A lone tyrosine marks one end of a largely helical, hydrophobic site on the target, a 4-vinyl reductase 4VR domain-containing protein from a Candidatus Helarchaeota archaeon. A 65-residue minibinder was varied against this site. All structures and binding outcomes here were predicted by computer, and none was measured.

Target sequence: MVKEKLSGIRKRVAGVGKRLAYRKMKKTSFLLIADLCNVVIDKFSELYGSRSAGIKKFAEICKEESIQIIADIIETPILFGISFKSFLSKNLKDFPFVIEMIFHIVLGSKWSYFLAKPEYITAELSAKKVPQYILKLLHCPFCYNITKEKVDVSELEPGVTHGTWFAKLLEGIMQGVVDYLGLQYDVNCEETQCMMSGYKNGEVIYSLFPRKGAID

Starting binder: MDKKELEEFLKIFVKFIIRFFFFSKNDGDEGEKLAKKAVKDIRSGDPEELIKLFKKIERYLFIKI

The predicted pose of the binder on its target:
């Protein structure tokens, strides 16, 4: 049963359950993941005529596949009958916790090395007048062996970064979560600061756009 | 391998990357070995090796789905 709001006790229990589940889950080297992504992006870039086109095609598929994956696993037991849905909440104030759990699933037990606590900005306060979540990436797990000499980011189209594929993967995961919860939003997730472009930290922003005609 | 065949292979390979990223667990190295071989084969572009790789990727995805 999905909760309307996570209590303090519920959040603590969810945190313990999360840590237990991830002790059983080892993650492969991020260097290998980065290599896999880069060889495919390089080939798509060759096929479609630019690195921006290659990144966009890769990102498109990342989003599509991540929606399918989260739909498949949201009710699947992880450990002792506990599933991902146990940590979800319909309350947008709890989504920073949900985002942290997504990063724990994706990056493993060291997730907090890579992600600062997400900031929630209400629709009333955001520049776009929709709910937003700002993710500060303290380190980039996929940029370790990639230098700006190996990857030329200077000619990317506006709105395309080296990390666009990861932002679109995160977009798909959150869209799947939002859809499962029955919330009427279209999720957008963009990398607004890429460490490959010289920023000290990465920045990824979720924006939740209300669907037209979705009035309660 | 012509352009259309390569494009379809790369689309399937992206699905492998994403599912490997989500579901790679310490259960015998099969996915990791396949991933390491894939990096080499895609870089080389050898059509015979890419065809073999494609069949292995499909079997991996069928079992893991």
């Amino acid at each position: 049963m999905v909760k309307e709001k996570l209590s303090g006790i519920r959040k603590r229990v969810a945190g313990v359950g999360k840590r237990l589940a991830y002790r059983k889950m080892k993650k492969t080297s991020f260097l290998l993941i980065a290599d896999l992504c880069n060889v495919v992006i390089d080939k798509f870039s060759e096929l479609y005529g630019s690195r921006s086109a290659g990144i966009k095609k890769f990102a498109e598929i990342c989003k599509e596949e991540s929606i399918q994956i989260i739909a498949d696993i949201i009710e699947t037991p992880i450990l002792f009958g506990i599933s991902f849905k146990s940590f979800l909440s319909k309350n947008l104030k709890d989504f920073p916790f949900v985002i942290e759990m997504i990063f724990h699933i994706v990056l493993g037990s060291k997730w907090s090395y890579f992600l600062a606590k997400p900031e929630y900005i209400t629709a009333e306060l955001s520049a776009k007048k929709v709910p937003q979540y700002i993710l500060k990436l303290l380190h980039c797990p996929f940029c370790y062996n990639i230098t700006k000499e190996k990857v030329d980011v200077s000619e990317l189209e506006p709105g395309v970064t080296h990390g666009t594929w990861f932002a679109k993967l995160l977009e798909g995961i959150m869209q799947g979560v939002v859809d499962y919860l029955g919330l009427q939003y279209d999720v957008n997730c963009e990398e607004t600061q890429c460490m490959m472009s010289g920023y000290k930290n990465g920045e990824v922003i979720y924006s939740l756009f209300p669907r037209k005609g979705a009035i309660d | 391998m012509d352009k259309k065949e390569l494009e379809e292979f790369l689309k399937i390979f992206v699905k492998f990357i994403i599912r490997f990223f989500f579901f790679s667990k310490n259960d015998g190295d099969e996915g990791e070995k396949l991933a390491k071989k894939a990096v080499k084969d895609i870089r080389s572009g050898d059509p015979e090796e890419l065809i073999k790789l494609f069949k292995k990727i499909e079997r991996y995805l069928f079992i893991k789905i």

The binder's first helix made most of the starting interface. Its Glu7 hydrogen-bonded to that tyrosine, Tyr48, while Leu10, Phe13, Val14, Ile17 and Ile18 formed a nonpolar stripe against the target. The second helix lay over target Leu32, Leu36 and Val39.

The Lys11Glu + Ala35Ile variant was predicted to bind more strongly than the start. Binder Lys11 had sat close to the like charge of target Lys57; glutamate formed a salt bridge there and also rested against target Phe44 and Ile61. On the second helix, Ile35 offered more nonpolar surface to the leucines that alanine had touched, target Leu32 and Leu36. Either substitution could have helped, and both were carried forward.

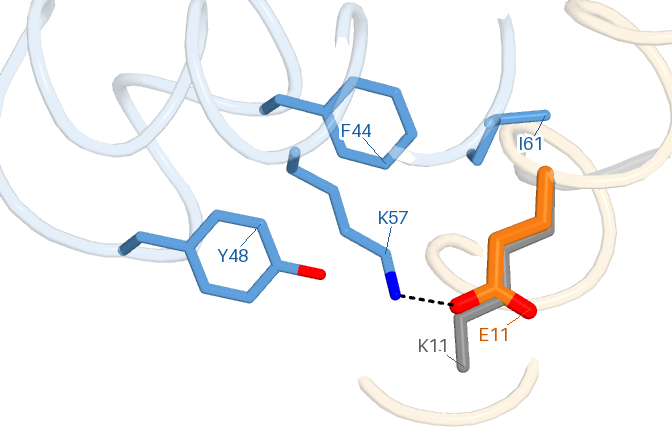
Lys11Glu near target Phe44, Lys57 and Ile61, with the old side chain gray, the new one orange and target residues blue. Here and below, any dashes link polar atoms that lie close in one sampled model; a bond that most other predictions lack is treated as absent in the text.

With Lys3Met + Phe22Trp in place, predicted binding fell far below that of the best design so far. Met3 touched target Leu47 as lysine had. Trp22, late in the first helix, added target Ile70 and Ile73 to its neighbours, but binder Leu6 and Glu7 lost their packing against target Leu47 and Tyr48. The larger ring may have gained locally while unseating the other end of the helix.

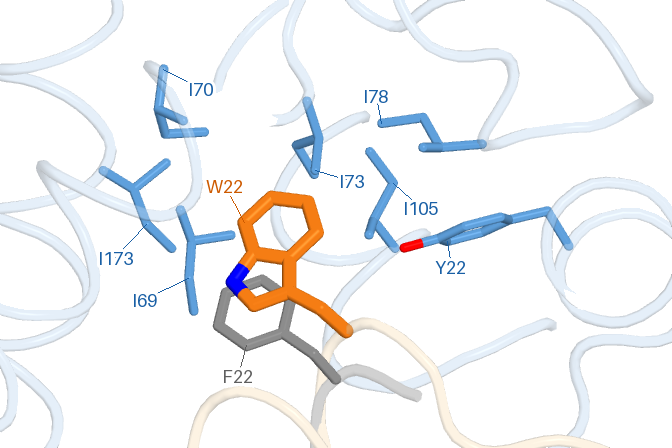
Phe22Trp among target Ile69, Ile70, Ile73, Ile105 and Ile173.

All told, the Leu6Val + Glu7Val variant was computed to bind much more weakly. Both valines reached target Leu47, but Val7 could not supply the glutamate's hydrogen bond to target Tyr48, and the binder shifted on the target. Valine is also a poorer helix former than either residue it replaced, which may have added to the cost.

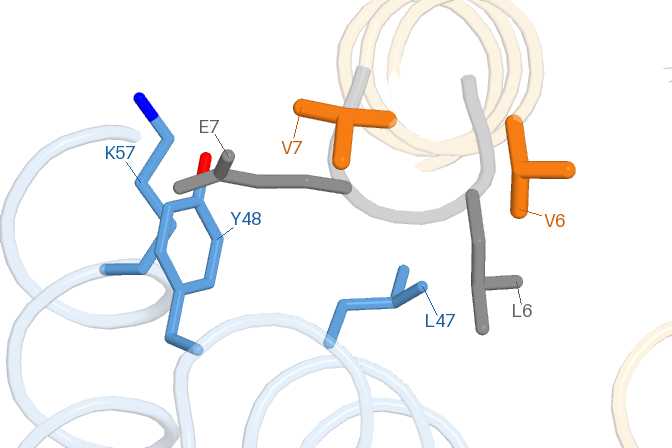
Leu6Val + Glu7Val beside target Leu47, Tyr48 and Lys57.

Glu11Lys + Val14Glu made modelled binding weaker. The restored lysine gave up the salt bridge to target Lys57 and lay against target Glu65. Glu14 lost the valine's contact with target Phe44 and brought a carboxylate up to target Phe58, Ile61, Cys62 and Glu65, probably a poor setting for a negative charge.

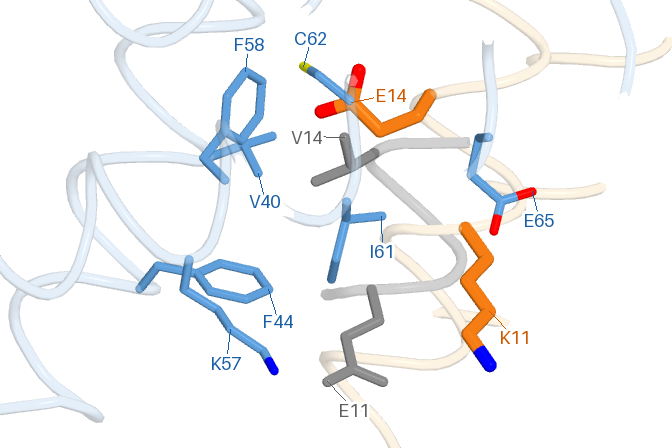
Glu11Lys + Val14Glu with target Phe44, Lys57, Phe58, Ile61 and Glu65.

With Phe13Tyr + Lys15Leu installed, the design was expected to be an inferior binder. Phe13 had nestled against target Leu36 and Val40, whereas tyrosine only grazed Val40, perhaps because its hydroxyl did not suit the nonpolar patch. Leu15 stayed beside target Glu65 and reached target Val13, but removed a positive charge from near the acid.

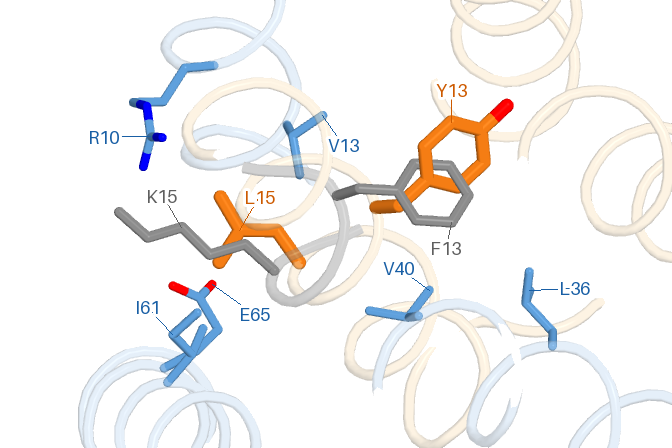
Phe13Tyr + Lys15Leu with target Val13, Leu36, Val40 and Glu65.

The Lys25Met + Arg43Phe variant was predicted to bind far less strongly. In the binder's loop, position 25 traded target Met25 for target Phe30 and Leu107. On the second helix, Arg43 had only brushed the target, and phenylalanine found no lasting partner. The binder moved, and its Ile17 and Ile18 parted from target Phe58 and Leu169, so the new loop contacts may have come at the expense of central ones.

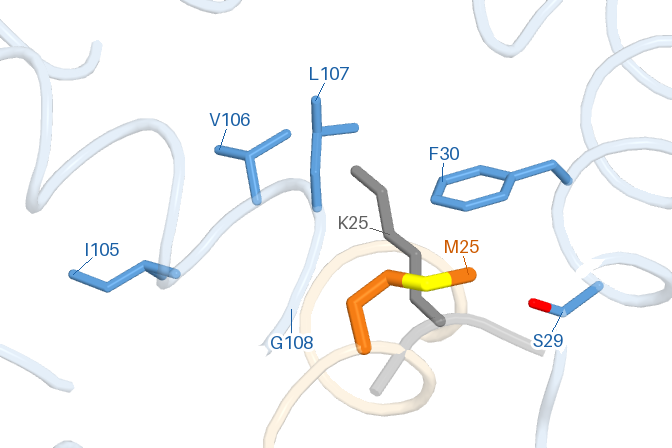
Lys25Met near target Phe30 and Leu107, with the old binder laid onto the new pose.

With Glu11Gln + Lys25Met in place, computed binding fell sharply. Glutamine has nearly the shape of glutamate but no charge, so the salt bridge to target Lys57 disappeared and only faint contacts remained. The loop methionine skimmed target Lys26, Lys27 and Thr28, and the binder shifted again. Both variants containing Lys25Met had now moved, so the lost charge could not take all the blame with any certainty.

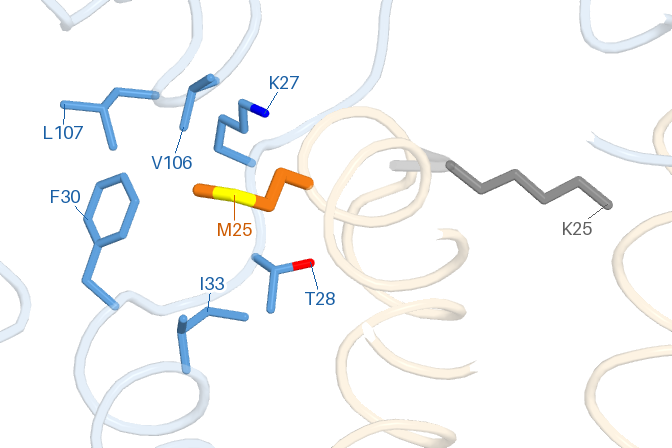
Lys25Met near target Lys27 and Thr28, with the old binder superimposed on the new pose.

Overall, the Ile18Val + Phe22Leu variant was modelled as binding more strongly. Val18, one carbon smaller, retained target Cys62, Glu65 and Leu169 as partners. Leu22 gave up the ring's packing on target Ile69, Ile105 and Ile173 and only lightly met target Ile105 and Val106. The contacts did not explain the gain, although less bulk may have let the helix settle more comfortably. This became the best design so far, and both substitutions were kept.

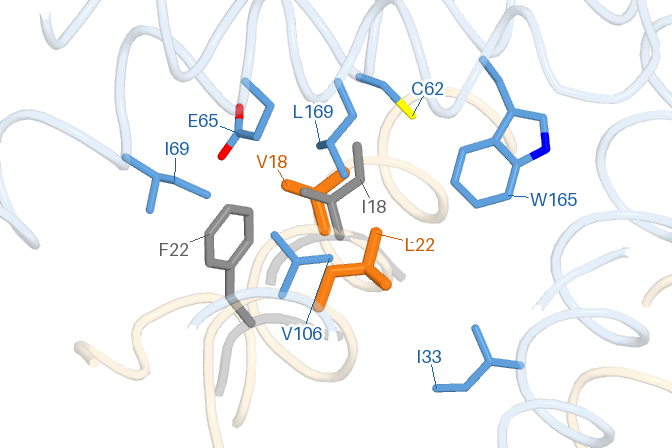
Ile18Val + Phe22Leu with target Cys62, Glu65, Ile69, Val106 and Leu169.

Lys3Asp + Pro47Tyr made predicted binding weaker than in that new design. Asp3 still touched target Leu47, and Tyr47, on the third helix, scarcely reached target Lys43. These local changes offered little explanation, but farther away binder Ile17 lost target Phe58 and the binder's terminal Ile65 lost target Ile73.

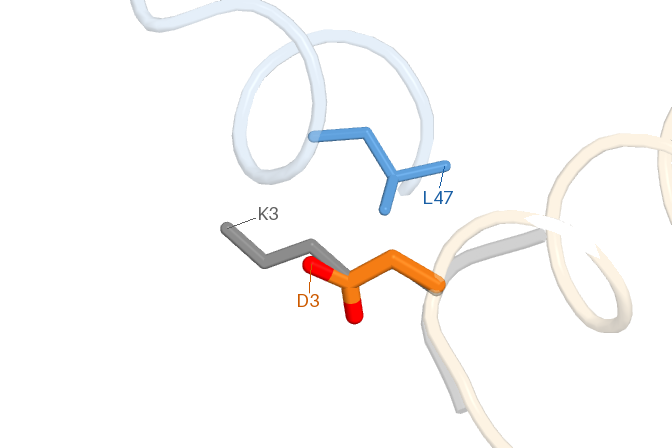
Lys3Asp beside target Leu47.

With Val14Thr + Asn26Tyr installed, the design was expected to be a roughly equivalent binder. Threonine, close to valine in shape, held on to target Phe58 and Ile61 but not Phe44. In the loop, Tyr26 gave up the asparagine's hydrogen bond to target Thr28. These losses appeared tolerable, but with no gain the pair was not kept.

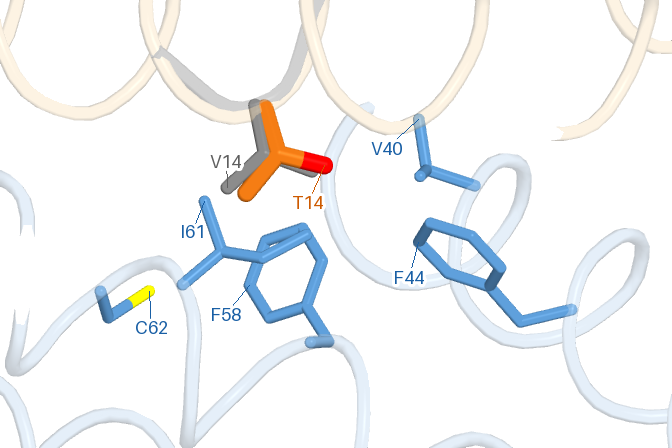
Val14Thr facing target Phe44, Phe58 and Ile61.

The Leu22Ala + Ile35Ala variant was predicted to bind less strongly. Ala22 made a backbone hydrogen bond to target Lys27 in place of the leucine's light nonpolar contacts. Ile35 had spanned target Thr28, Leu32 and Leu36, while alanine reached only Leu32. A methyl group was probably too little at one or both positions.

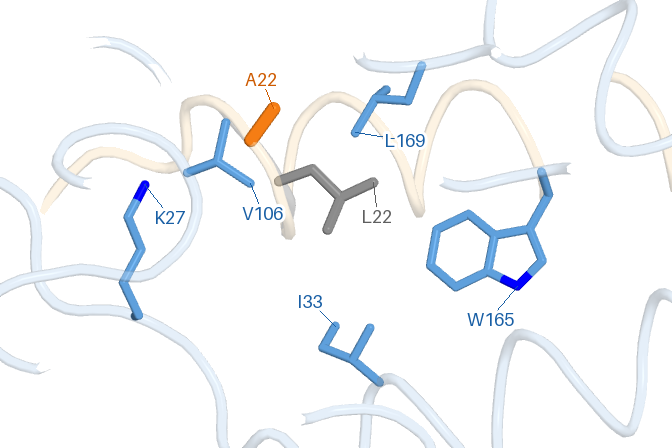
Leu22Ala with target Lys27, Ile33 and Val106.

With Arg43Lys + Ile57Met in place, modelled binding fell. In the best design so far, binder Arg43 had come to form a salt bridge with target Asp35. Lysine kept the charge but lost the bridge, resting on target Val39 instead. Binder position 57 had no stable target contact before or after, which pointed to arginine's reach and forked tip as the likelier loss, though an effect of Met57 on the fold remained possible.

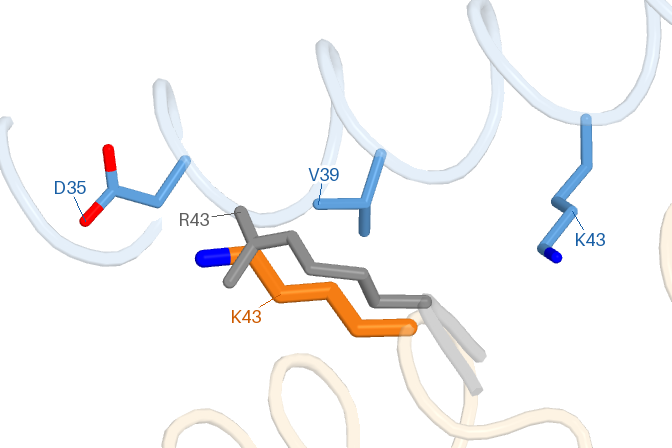
Arg43Lys near target Asp35, Val39 and Lys43.

All told, the Phe13Tyr + Ile42Met variant was computed to bind far more weakly. Tyr13 again lost target Leu36 and hardly met Val40. On the second helix, Met42 kept target Val39 but exchanged Val40 for Lys43. Both substitutions thus loosened contact with target Val40, and binder Glu11 also lost packing on target Phe44 and Lys57, which together may account for the large drop.

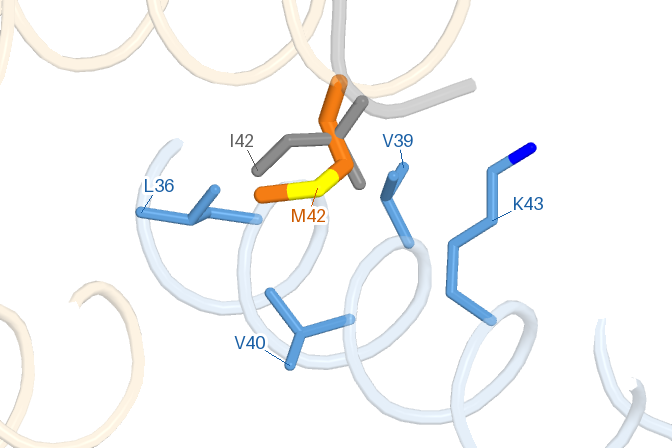
Ile42Met beside target Val39, Val40 and Lys43.

Val14Phe + Ile17Val made predicted binding much weaker. Phe14 kept the valine's partners and added target Val40, while the shortened Val17 no longer reached target Phe58. Binder Glu11, Phe13 and Val18 also lost packing. The ring plausibly crowded its neighbours off the surface, and trimming a residue one helical turn away did not make up for it.

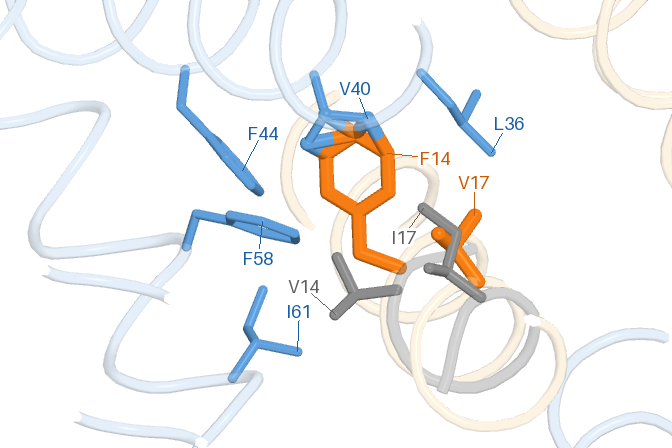
Val14Phe + Ile17Val with target Leu36, Val40, Phe44 and Phe58, the old binder overlaid on the new pose.

With Glu11Phe + Val14Leu installed, the design was expected to be a markedly inferior binder. Phe11 could not pair with the charge of target Lys57 and retained only target Ile61. Leu14 touched target Phe58 and Ile61, leaving neither position against target Phe44. Extra hydrophobic bulk seemed a poor replacement for matched charge and shape.

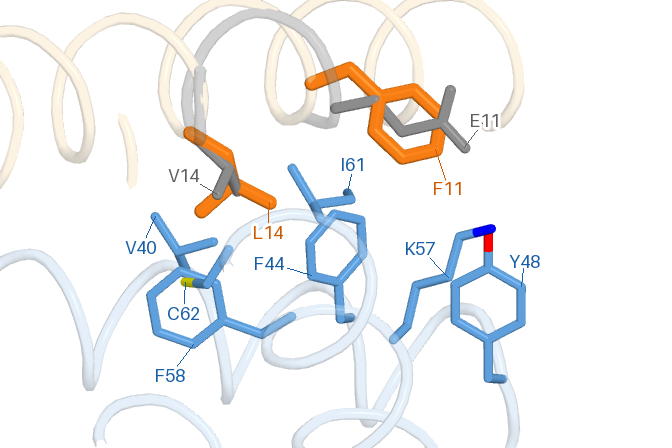
Glu11Phe + Val14Leu facing target Phe44, Lys57, Phe58 and Ile61.

The Lys15Tyr + Ile35Tyr variant was predicted to bind much less strongly. Tyr15 remained against target Glu65, and Tyr35 added target Ile33 to the isoleucine's partners, so these contacts gave no clear reason. Possible costs were the missing positive charge near target Glu65 and a bulky, partly polar ring pressed against target Leu32 and Leu36.

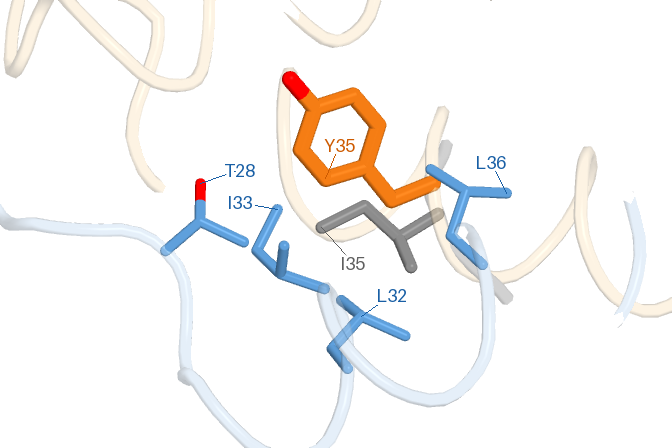
Ile35Tyr among target Thr28, Leu32, Ile33 and Leu36.

With Val14Thr + Asn26Phe in place, computed binding stayed about level, and the pair was not adopted. Thr14 again kept target Phe58 and Ile61 while losing Phe44, and Phe26 lost the hydrogen bond to target Thr28. The likeness to Val14Thr + Asn26Tyr suggested that a hydroxyl on the loop's ring mattered little.

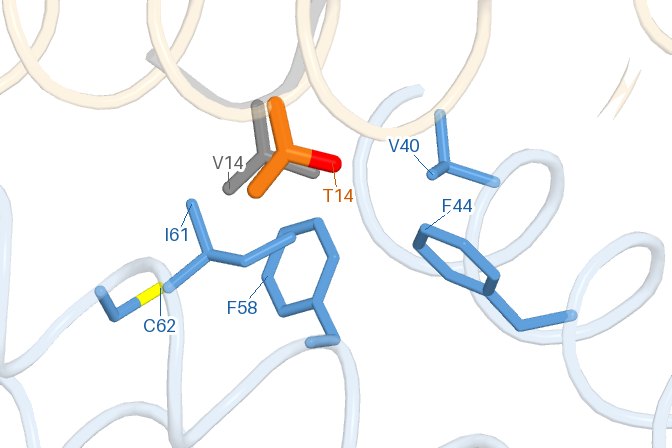
Val14Thr with target Val40, Phe44, Phe58, Ile61 and Cys62.

Taken as a whole, the Glu7Met + Arg19Thr variant was modelled as binding far more weakly. Met7 lay against target Tyr48 without the hydrogen bond. Thr19 lost the arginine's salt bridge to target Glu65 and most of its contact with target Ile69. Removing a polar anchor near each end of the first helix was the likely cause, though their shares could not be separated.

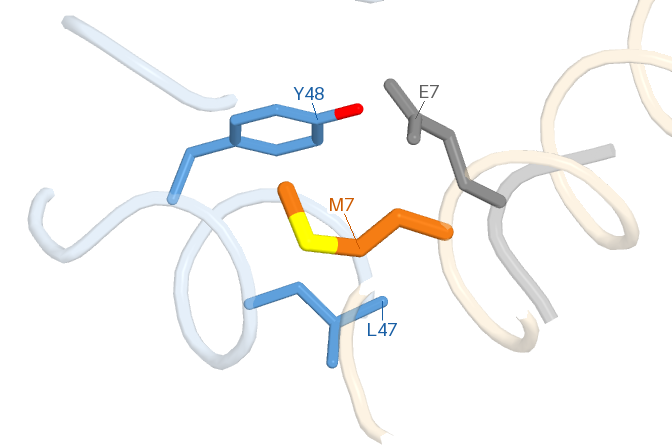
Glu7Met beside target Leu47 and Tyr48, with the old binder laid onto the new pose.

The best design overall carried Lys11Glu + Ile18Val + Phe22Leu + Ala35Ile. It was predicted to bind far more strongly than the start, with a confidently modelled interface.

Final binder: MDKKELEEFLEIFVKFIVRFFLFSKNDGDEGEKLIKKAVKDIRSGDPEELIKLFKKIERYLFIKI

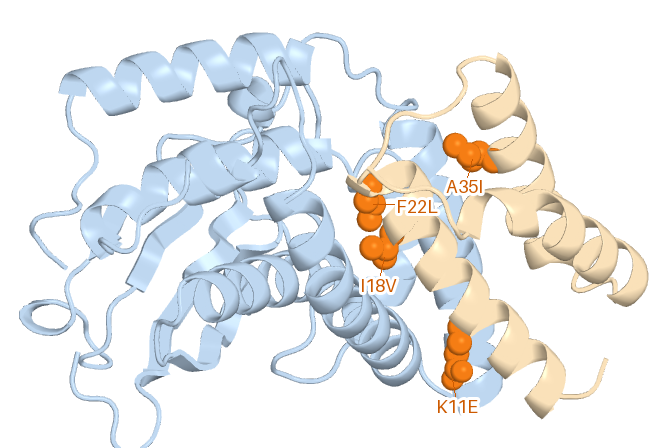
The final complex, with the target pale blue, the binder pale orange and side chains that differ from the start as orange spheres.

Because substitutions came in pairs, the preferences of single positions remained inferences. The predictions favored a closely fitted nonpolar stripe on the binder's first helix: Leu10 on target Phe44, Phe13 on target Leu36 and Val40, a small branched residue at 14 against target Phe58 and Ile61, and Ile17 reaching target Phe58. Moderate aliphatic side chains did best elsewhere, with valine at binder position 18, leucine at 22 and isoleucine at 35 and 42.

Around that core, the predictions favored specific polar partners: binder Glu7 for target Tyr48, Glu11 for target Lys57, Arg19 for target Glu65 and Arg43 for target Asp35. They disfavored variants that broke those pairs, as well as those with charge or bulk at binder position 14, tyrosine at 13 or 35, tryptophan at 22 or methionine at 25. Matching size and charge served predicted binding better than simply touching more of the target.